The target is a DUF4174 domain-containing protein from Thioclava.

Target sequence: MEGSMISGMKAGISAAMLCAVGAGVNPAMADESLIEPLVVSRGDLSEYLWTNRVVLIFAPSAQDPDYRVASEMIVERRSGLRERDIVVLAETAPEQGGVLRVKFGVDGFRMLLIGKDGGIKMDEPAPIPAETLFATIDAMPMRQREMGEN

Starting binder: SRAARRLLRLLRRDSLARAQFRSLRGFVRESPEYARLLRELLGGDDREIVEAIVSDPRPPGPPPANASLADVAEFIRAFKARVRAAEEAEAA

Modelled complex:
């Protein structure tokens, strides 16, 4: 039974992540390629387990000042996010009633860090500064081993 | 049995919890040390959950390569927290 799990299985990433292209809500399209829409109907992060850390952002609108601070940081620090395997998912339309928004009881702006193990590592009602985000991740034993494996 | 029924309900509706559960089975099957760690962190009221993880015959999910005991302990705590949150939401 040794080595019975084959690493060749991949969760399919559907092209639907680009469904907003040409939809007429596009002033944030460059930010949306770095910040993916949180899939409302699925409400699950299982495809990221052991692959990515997830930053979840909930905001009352795409024009929310805290959302703008967070998204500007994400653009500015994209190489640091990529180095740490971070995927950024955002929901800026509370009327859509996303499953994760309901589970977290979000009211207003919320930003979370989910570890590769699926656990909540940070959960804040305000933008997390990049320095804090990276310092938290870099203190994790898994991250320290990742850096040694490079 | 009560903990087992709650776990089954969670696993039916929460695919991340399912993925975590499958990974826990992978860790436990790889090493008796991880099985002991699971029992230490989930013991007491969660003992039925430990038994469900250890005895489930379905294929486990892939564990990460070279996970340390610290990584596995954090992972067990994350899974326990997710089960606990589901129990609290159901009781409300």
């Amino acid at each position: 039974m040794e080595g019975s799990m084959i690493s060749g299985m991949k969760a399919g990433i559907s092209a639907a992540m680009l469904c907003a292209v040409g939809a007429g809500v596009n002033p944030a399209m460059a930010d949306e390629s770095l910040i993916e829409p949180l899939v409302v109907s699925r409400g699950d992060l299982s495809e990221y387990l052991w692959t990515n850390r997830v930053v979840l952002i909930f905001a009352p609108s795409a024009q929310d000042p805290d959302y703008r601070v967070a998204s500007e940081m994400i653009v500015e620090r994209r190489s640091g996010l990529r180095e740490r395997d971070i995927v950024v998912l955002a929901e800026t339309a509370p009327e859509q009633g996303g499953v994760l928004r309901v589970k977290f009881g979000v009211d207003g702006f919320r930003m979370l860090l989910i570890g590769k193990d699926g656990g909540i590592k940070m959960d804040e009602p305000a933008p997390i500064p990049a320095e804090t985000l990276f310092a938290t991740i870099d203190a994790m034993p898994m991250r320290q081993r990742e850096m040694g494996e490079n | 049995s009560r903990a087992a029924r709650r776990l089954l309900r969670l696993l039916r509706r929460d695919s991340l919890a399912r993925a975590q559960f499958r990974s826990l089975r992978g860790f436990v099957r790889e090493s008796p040390e991880y099985a002991r760690l699971l029992r230490e962190l989930l013991g007491g009221d969660d003992r039925e959950i430990v038994e469900a993880i250890v005895s489930d015959p379905r294929p486990p999910g892939p564990p990460p390569a070279n996970a340390s005991l610290a990584d596995v302990a954090e992972f067990i705590r994350a899974f326990k927290a997710r089960v606990r949150a589901a129990e609290e939401a159901e009781a409300a």

Every structure and effect described here comes from a computer prediction, not a measurement.

Problem: In round 1, how does the binder fare with P64->A/A78->Q, in a loop and helix 5?

Solution: The predicted effect is negative, and the starting design remains the parent. Binder P64 packs against target W50, and A78 grazes target D117 and G119, but the variant has no reliable placement. Losing the proline ring or crowding position 78 could be responsible.

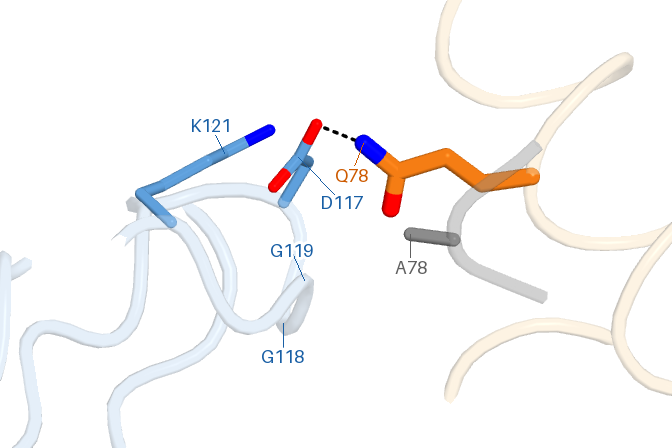
A78->Q near target D117, G118, G119 and K121, with the old side chain gray, the new one orange and target residues blue. Dashes in these pictures mark polar contacts in a single prediction; the description keeps to bonds found in a majority of the models.

Problem: What does S15->P/R58->G, in helix 2 and a loop, do?

Solution: It is predicted to boost binding and becomes the parent. Binder S15 hydrogen-bonds to target D44 and packs against it; proline keeps only the packing, so that bond appears dispensable. Position 58 has no lasting target contact either way. The contacts do not explain the gain.

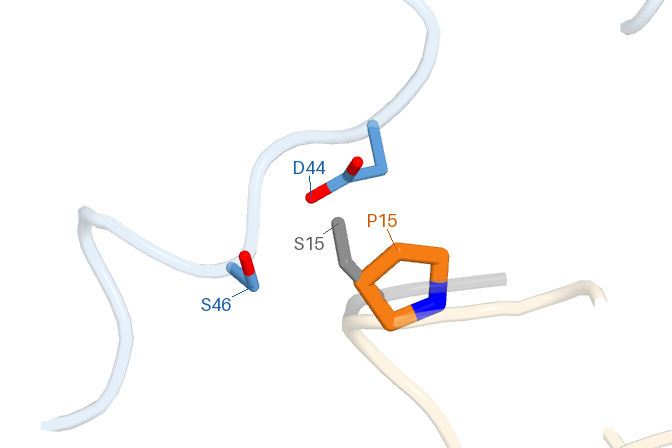
S15->P beside target D44 and S46.

Problem: What follows from the loop replacements P63->Q/A65->P?

Solution: The pair comes out ahead in the prediction and is carried forward. Binder Q63 brushes target W50, where proline had no steady contact, and position 65 has none before or after. Binder P62 gains packing and a backbone hydrogen bond with W50, while binder L16 gains packing on target L45. Moving the proline may reshape the loop to suit the tryptophan.

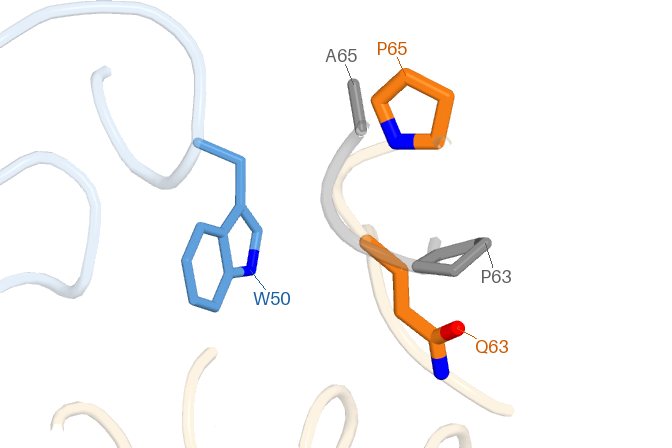
P63->Q/A65->P with target W50.

Problem: How does N66->D/D71->Y, in the loop and helix 5, compare?

Solution: Predicted binding is essentially unchanged, so the parent stays. Binder D66 keeps the backbone hydrogen bond to target R145 but sits near the like-charged target E149. Binder Y71 packs on target W50 and M142, giving up aspartate's salt bridge to R145 and hydrogen bond to the M142 backbone. Binder S23 gains packing on W50, while L16 loses target L45 and L49. Gains and losses may cancel.

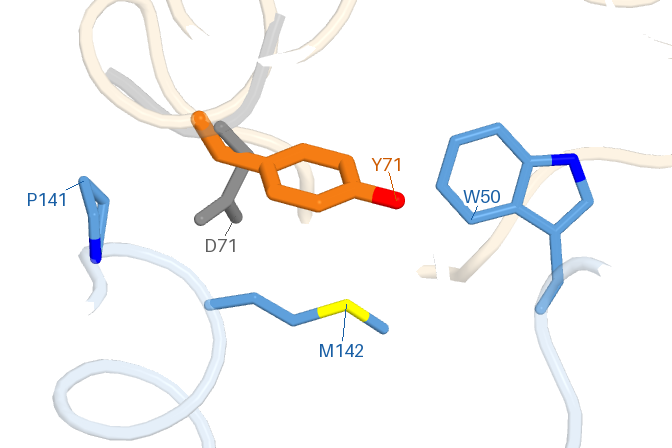
D71->Y with target W50, P141 and M142, the old binder laid onto the new pose.

Problem: What happens with S23->L/E74->K, in helices 2 and 5?

Solution: The complex is predicted to be greatly destabilized, and the pair is dropped. In the parent, binder S23 hydrogen-bonds to target W50, and E74 lightly touches target D117 and K121. The variant finds no dependable pose. Leucine cannot make serine's side-chain bond, and lysine may repel K121.

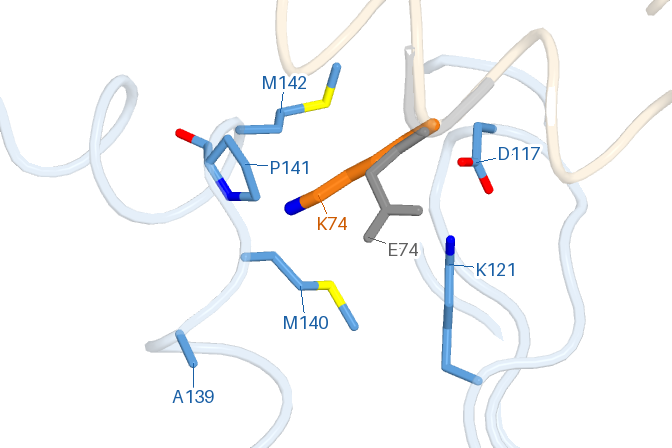
E74->K near target D117, K121 and M142, the variant laid onto the parent's pose.

Problem: Does A4->L/Y34->F, in helices 1 and 3, matter?

Solution: This pair is predicted to improve binding and becomes the parent. Neither position steadily touches the target, before or after. Elsewhere, binder S23 gains packing on target W50 and binder D71 on target P141, while L16 loses target L45. The more hydrophobic side chains might settle the binder's own fold, an indirect effect the contacts cannot confirm.

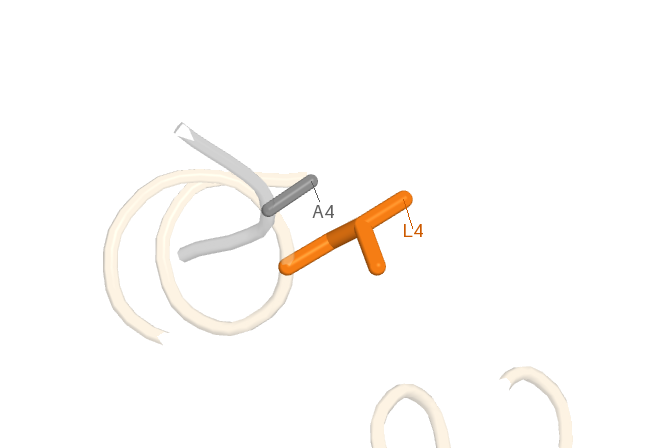
A4->L, with no target residue close enough to draw.

Problem: What is the effect of E74->V/F75->R in helix 5?

Solution: The predicted effect is strongly negative, and the parent is kept. Binder E74 now forms a salt bridge with target K121, despite lying near the like-charged target D117, and F75 packs on target W50 and D117. Valine cannot form that bridge, and arginine puts a charge where an aromatic ring sat. Either could explain why the variant's placement is uncertain.

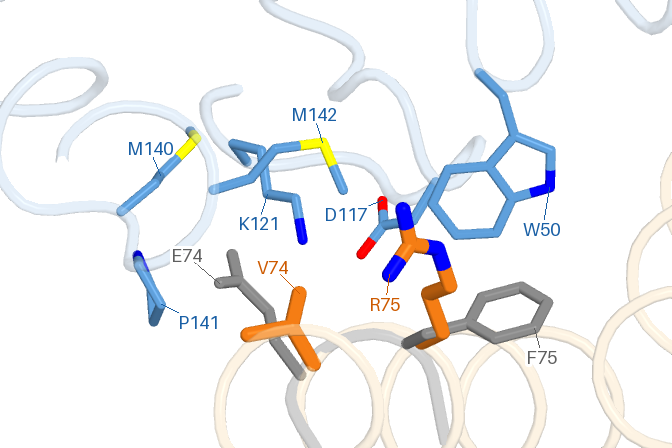
E74->V/F75->R near target W50, D117 and K121, the variant laid onto the parent's pose.

Problem: How does S23->V/Q63->M, in helix 2 and the loop, turn out?

Solution: It falls far behind in the prediction and is set aside. Binder S23 both packs on and hydrogen-bonds to target W50, which Q63 only skims. No trustworthy pose emerges for the variant. Like leucine, valine adds bulk and removes the hydroxyl, suggesting a need for serine, though methionine may contribute.

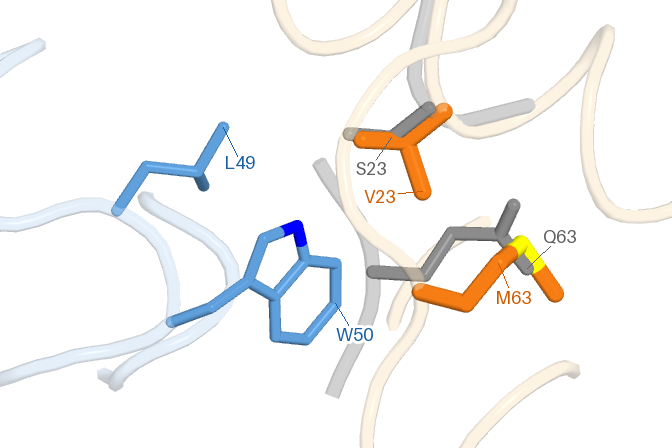
S23->V/Q63->M near target L49 and W50, the variant laid onto the parent's pose.

Problem: What comes of F75->Y/A78->L in helix 5?

Solution: It is predicted to impair binding severely, so the parent stands. Binder F75 rests on target W50 and D117, with A78 just reaching target D117 and G119. Both replacements enlarge side chains facing the same target loop, so crowding may be why the variant cannot be placed with confidence.

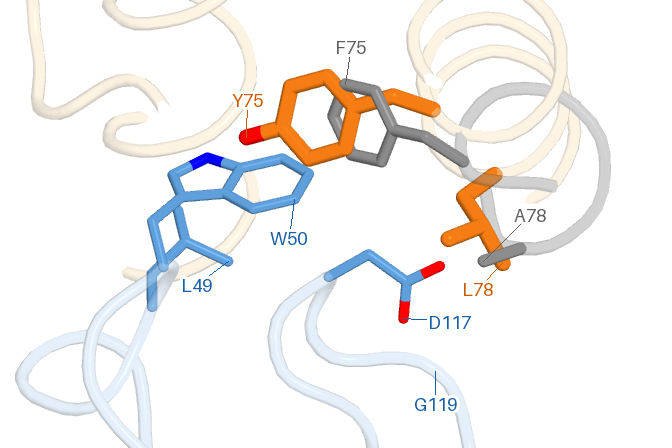
F75->Y/A78->L with target L49, W50, D117 and G119.

Problem: How does helix 2 respond to P15->T/L16->M?

Solution: The prediction is about level, and the parent is retained. Binder T15 packs on target D44 as proline does. Binder M16 keeps leucine's packing on target S46 and G118 and adds target L45. Binder R82 gains a hydrogen bond to the G118 backbone, but S23 loses packing on target W50 and D71 on target P141. Flexible, hydrophobic methionine seems a workable substitute for leucine.

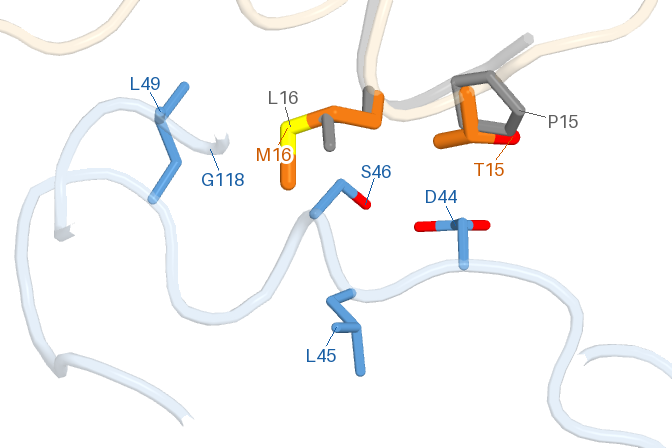
P15->T/L16->M with target D44, L45, S46, L49 and G118.

Problem: What about L16->I/S23->Q, also in helix 2?

Solution: The pair is predicted to diminish binding sharply and is not kept. The parent's L16 packs on target S46 and G118, and its S23 bonds to target W50; the variant has no convincing pose. Isoleucine branches closer to the backbone than leucine and may fit poorly. Glutamine can hydrogen-bond but may be too long.

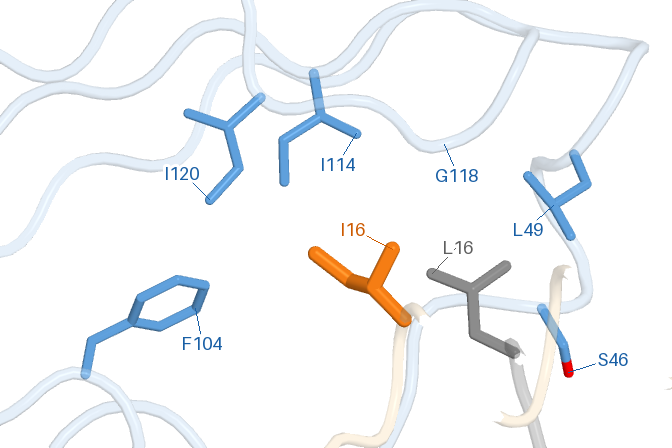
L16->I near target S46, L49 and G118.

Problem: Where does F27->Y/F75->W, in helices 2 and 5, leave the design?

Solution: It comes out far behind in the prediction, leaving the parent in place. Both binder phenylalanines pack on target W50, and F75 also meets target D117. The variant's arrangement is unresolved. An extra hydroxyl or a larger ring may disturb a snug fit, so aromatic character alone appears insufficient.

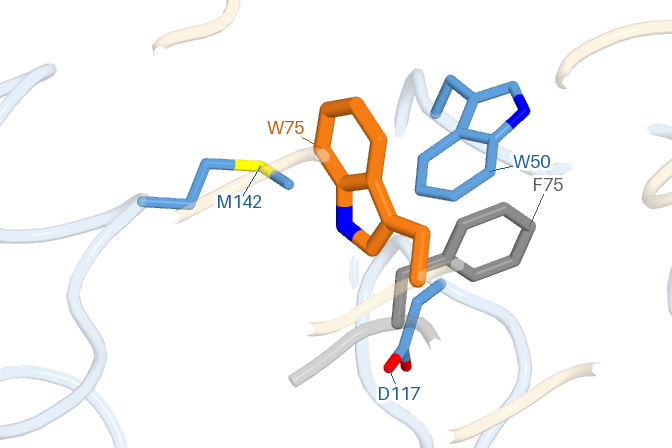
F75->W with target W50, D117 and M142.

Problem: What results from L16->V/Q63->E, in helix 2 and the loop?

Solution: The predicted effect is again strongly negative, and the parent continues. No reliable pose shows what becomes of binder L16's packing on target S46 and G118, or Q63's light touch on target W50. Valine shares isoleucine's early branching and is shorter, though the new charge at 63 could also be at fault.

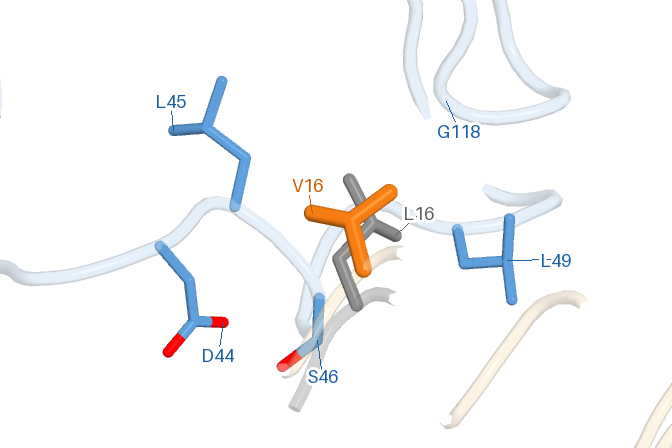
L16->V near target S46, L49 and G118, the variant laid onto the parent's pose.

Problem: How does L16->A/N66->G, in helix 2 and the loop, perform?

Solution: It is predicted to diminish binding and is not adopted. Binder A16 still packs on target S46 but loses G118. Binder G66 makes a backbone hydrogen bond to target R145, which asparagine only grazes in the parent. Binder S68 gains a hydrogen bond to R145 and R82 one to the G118 backbone, while P65 loses its backbone bond to R145 and D71 its packing on target P141. The added bonds apparently do not offset the losses.

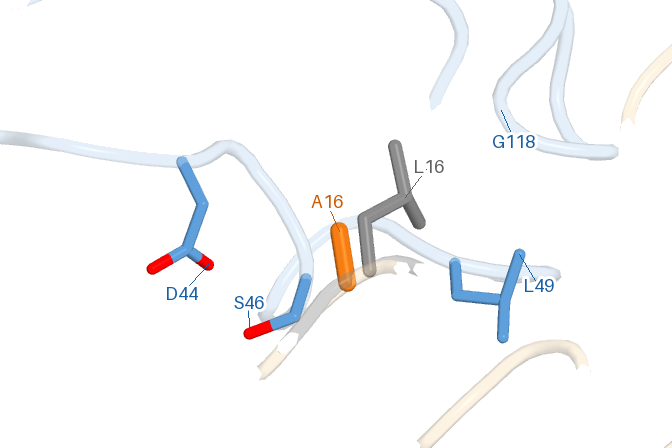
L16->A with target D44, S46, L49 and G118.

Problem: What does L16->R/E74->R, in helices 2 and 5, bring?

Solution: It is predicted to destabilize the complex greatly, and the parent holds. The variant cannot be positioned reliably. Arginine puts a charge where binder L16 packs on target S46 and G118, and reverses the charge that lets binder E74 pair with target K121. Either may be costly.

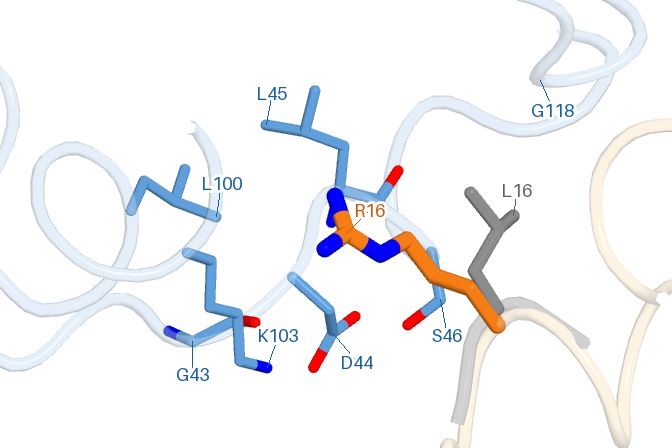
L16->R near target D44, S46 and G118, the variant laid onto the parent's pose.

The best design comes from round 6 and carries A4->L/S15->P/Y34->F/R58->G/P63->Q/A65->P. It is far ahead of the start in the prediction, with a confidently modelled interface.

Final binder: SRALRRLLRLLRRDPLARAQFRSLRGFVRESPEFARLLRELLGGDDREIVEAIVSDPGPPGPQPPNASLADVAEFIRAFKARVRAAEEAEAA

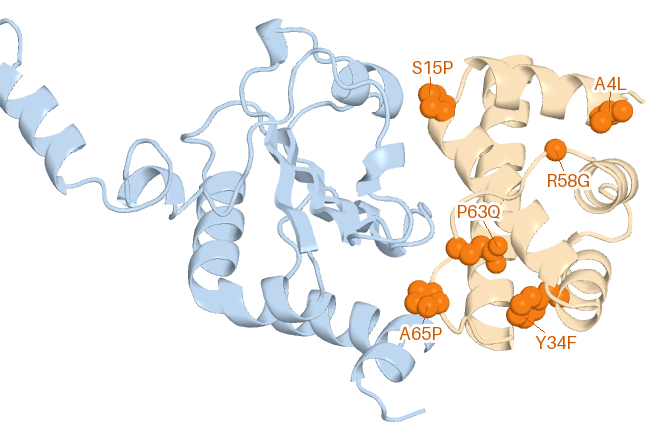
The final complex, target pale blue and binder pale orange, with side chains that differ from the start as orange spheres.

The predictions favor a binder that surrounds target W50 with a small hydrogen-bonding serine at 23, phenylalanines at 27 and 75, and loop prolines at 62 and 64. Binder 16 suits leucine or methionine against target S46 and G118, while P15 rests on target D44 and Q20 bonds to the target D117 backbone. Binder A70 and D71 cover target P141, and the P65 backbone bonds to target R145. Acidic side chains at binder 71 and 74 pair with target R145 and K121, although a variant with tyrosine at 71 holds level.

The predictions disfavor larger side chains at binder 23 and 78, replacing either phenylalanine beside target W50, losing the acid at 74, and short, early-branching or charged residues at 16. Because every round pairs two replacements, these preferences are inferences. All the predicted gains come from changes at the edge of the interface or away from it, with the central side chains left intact.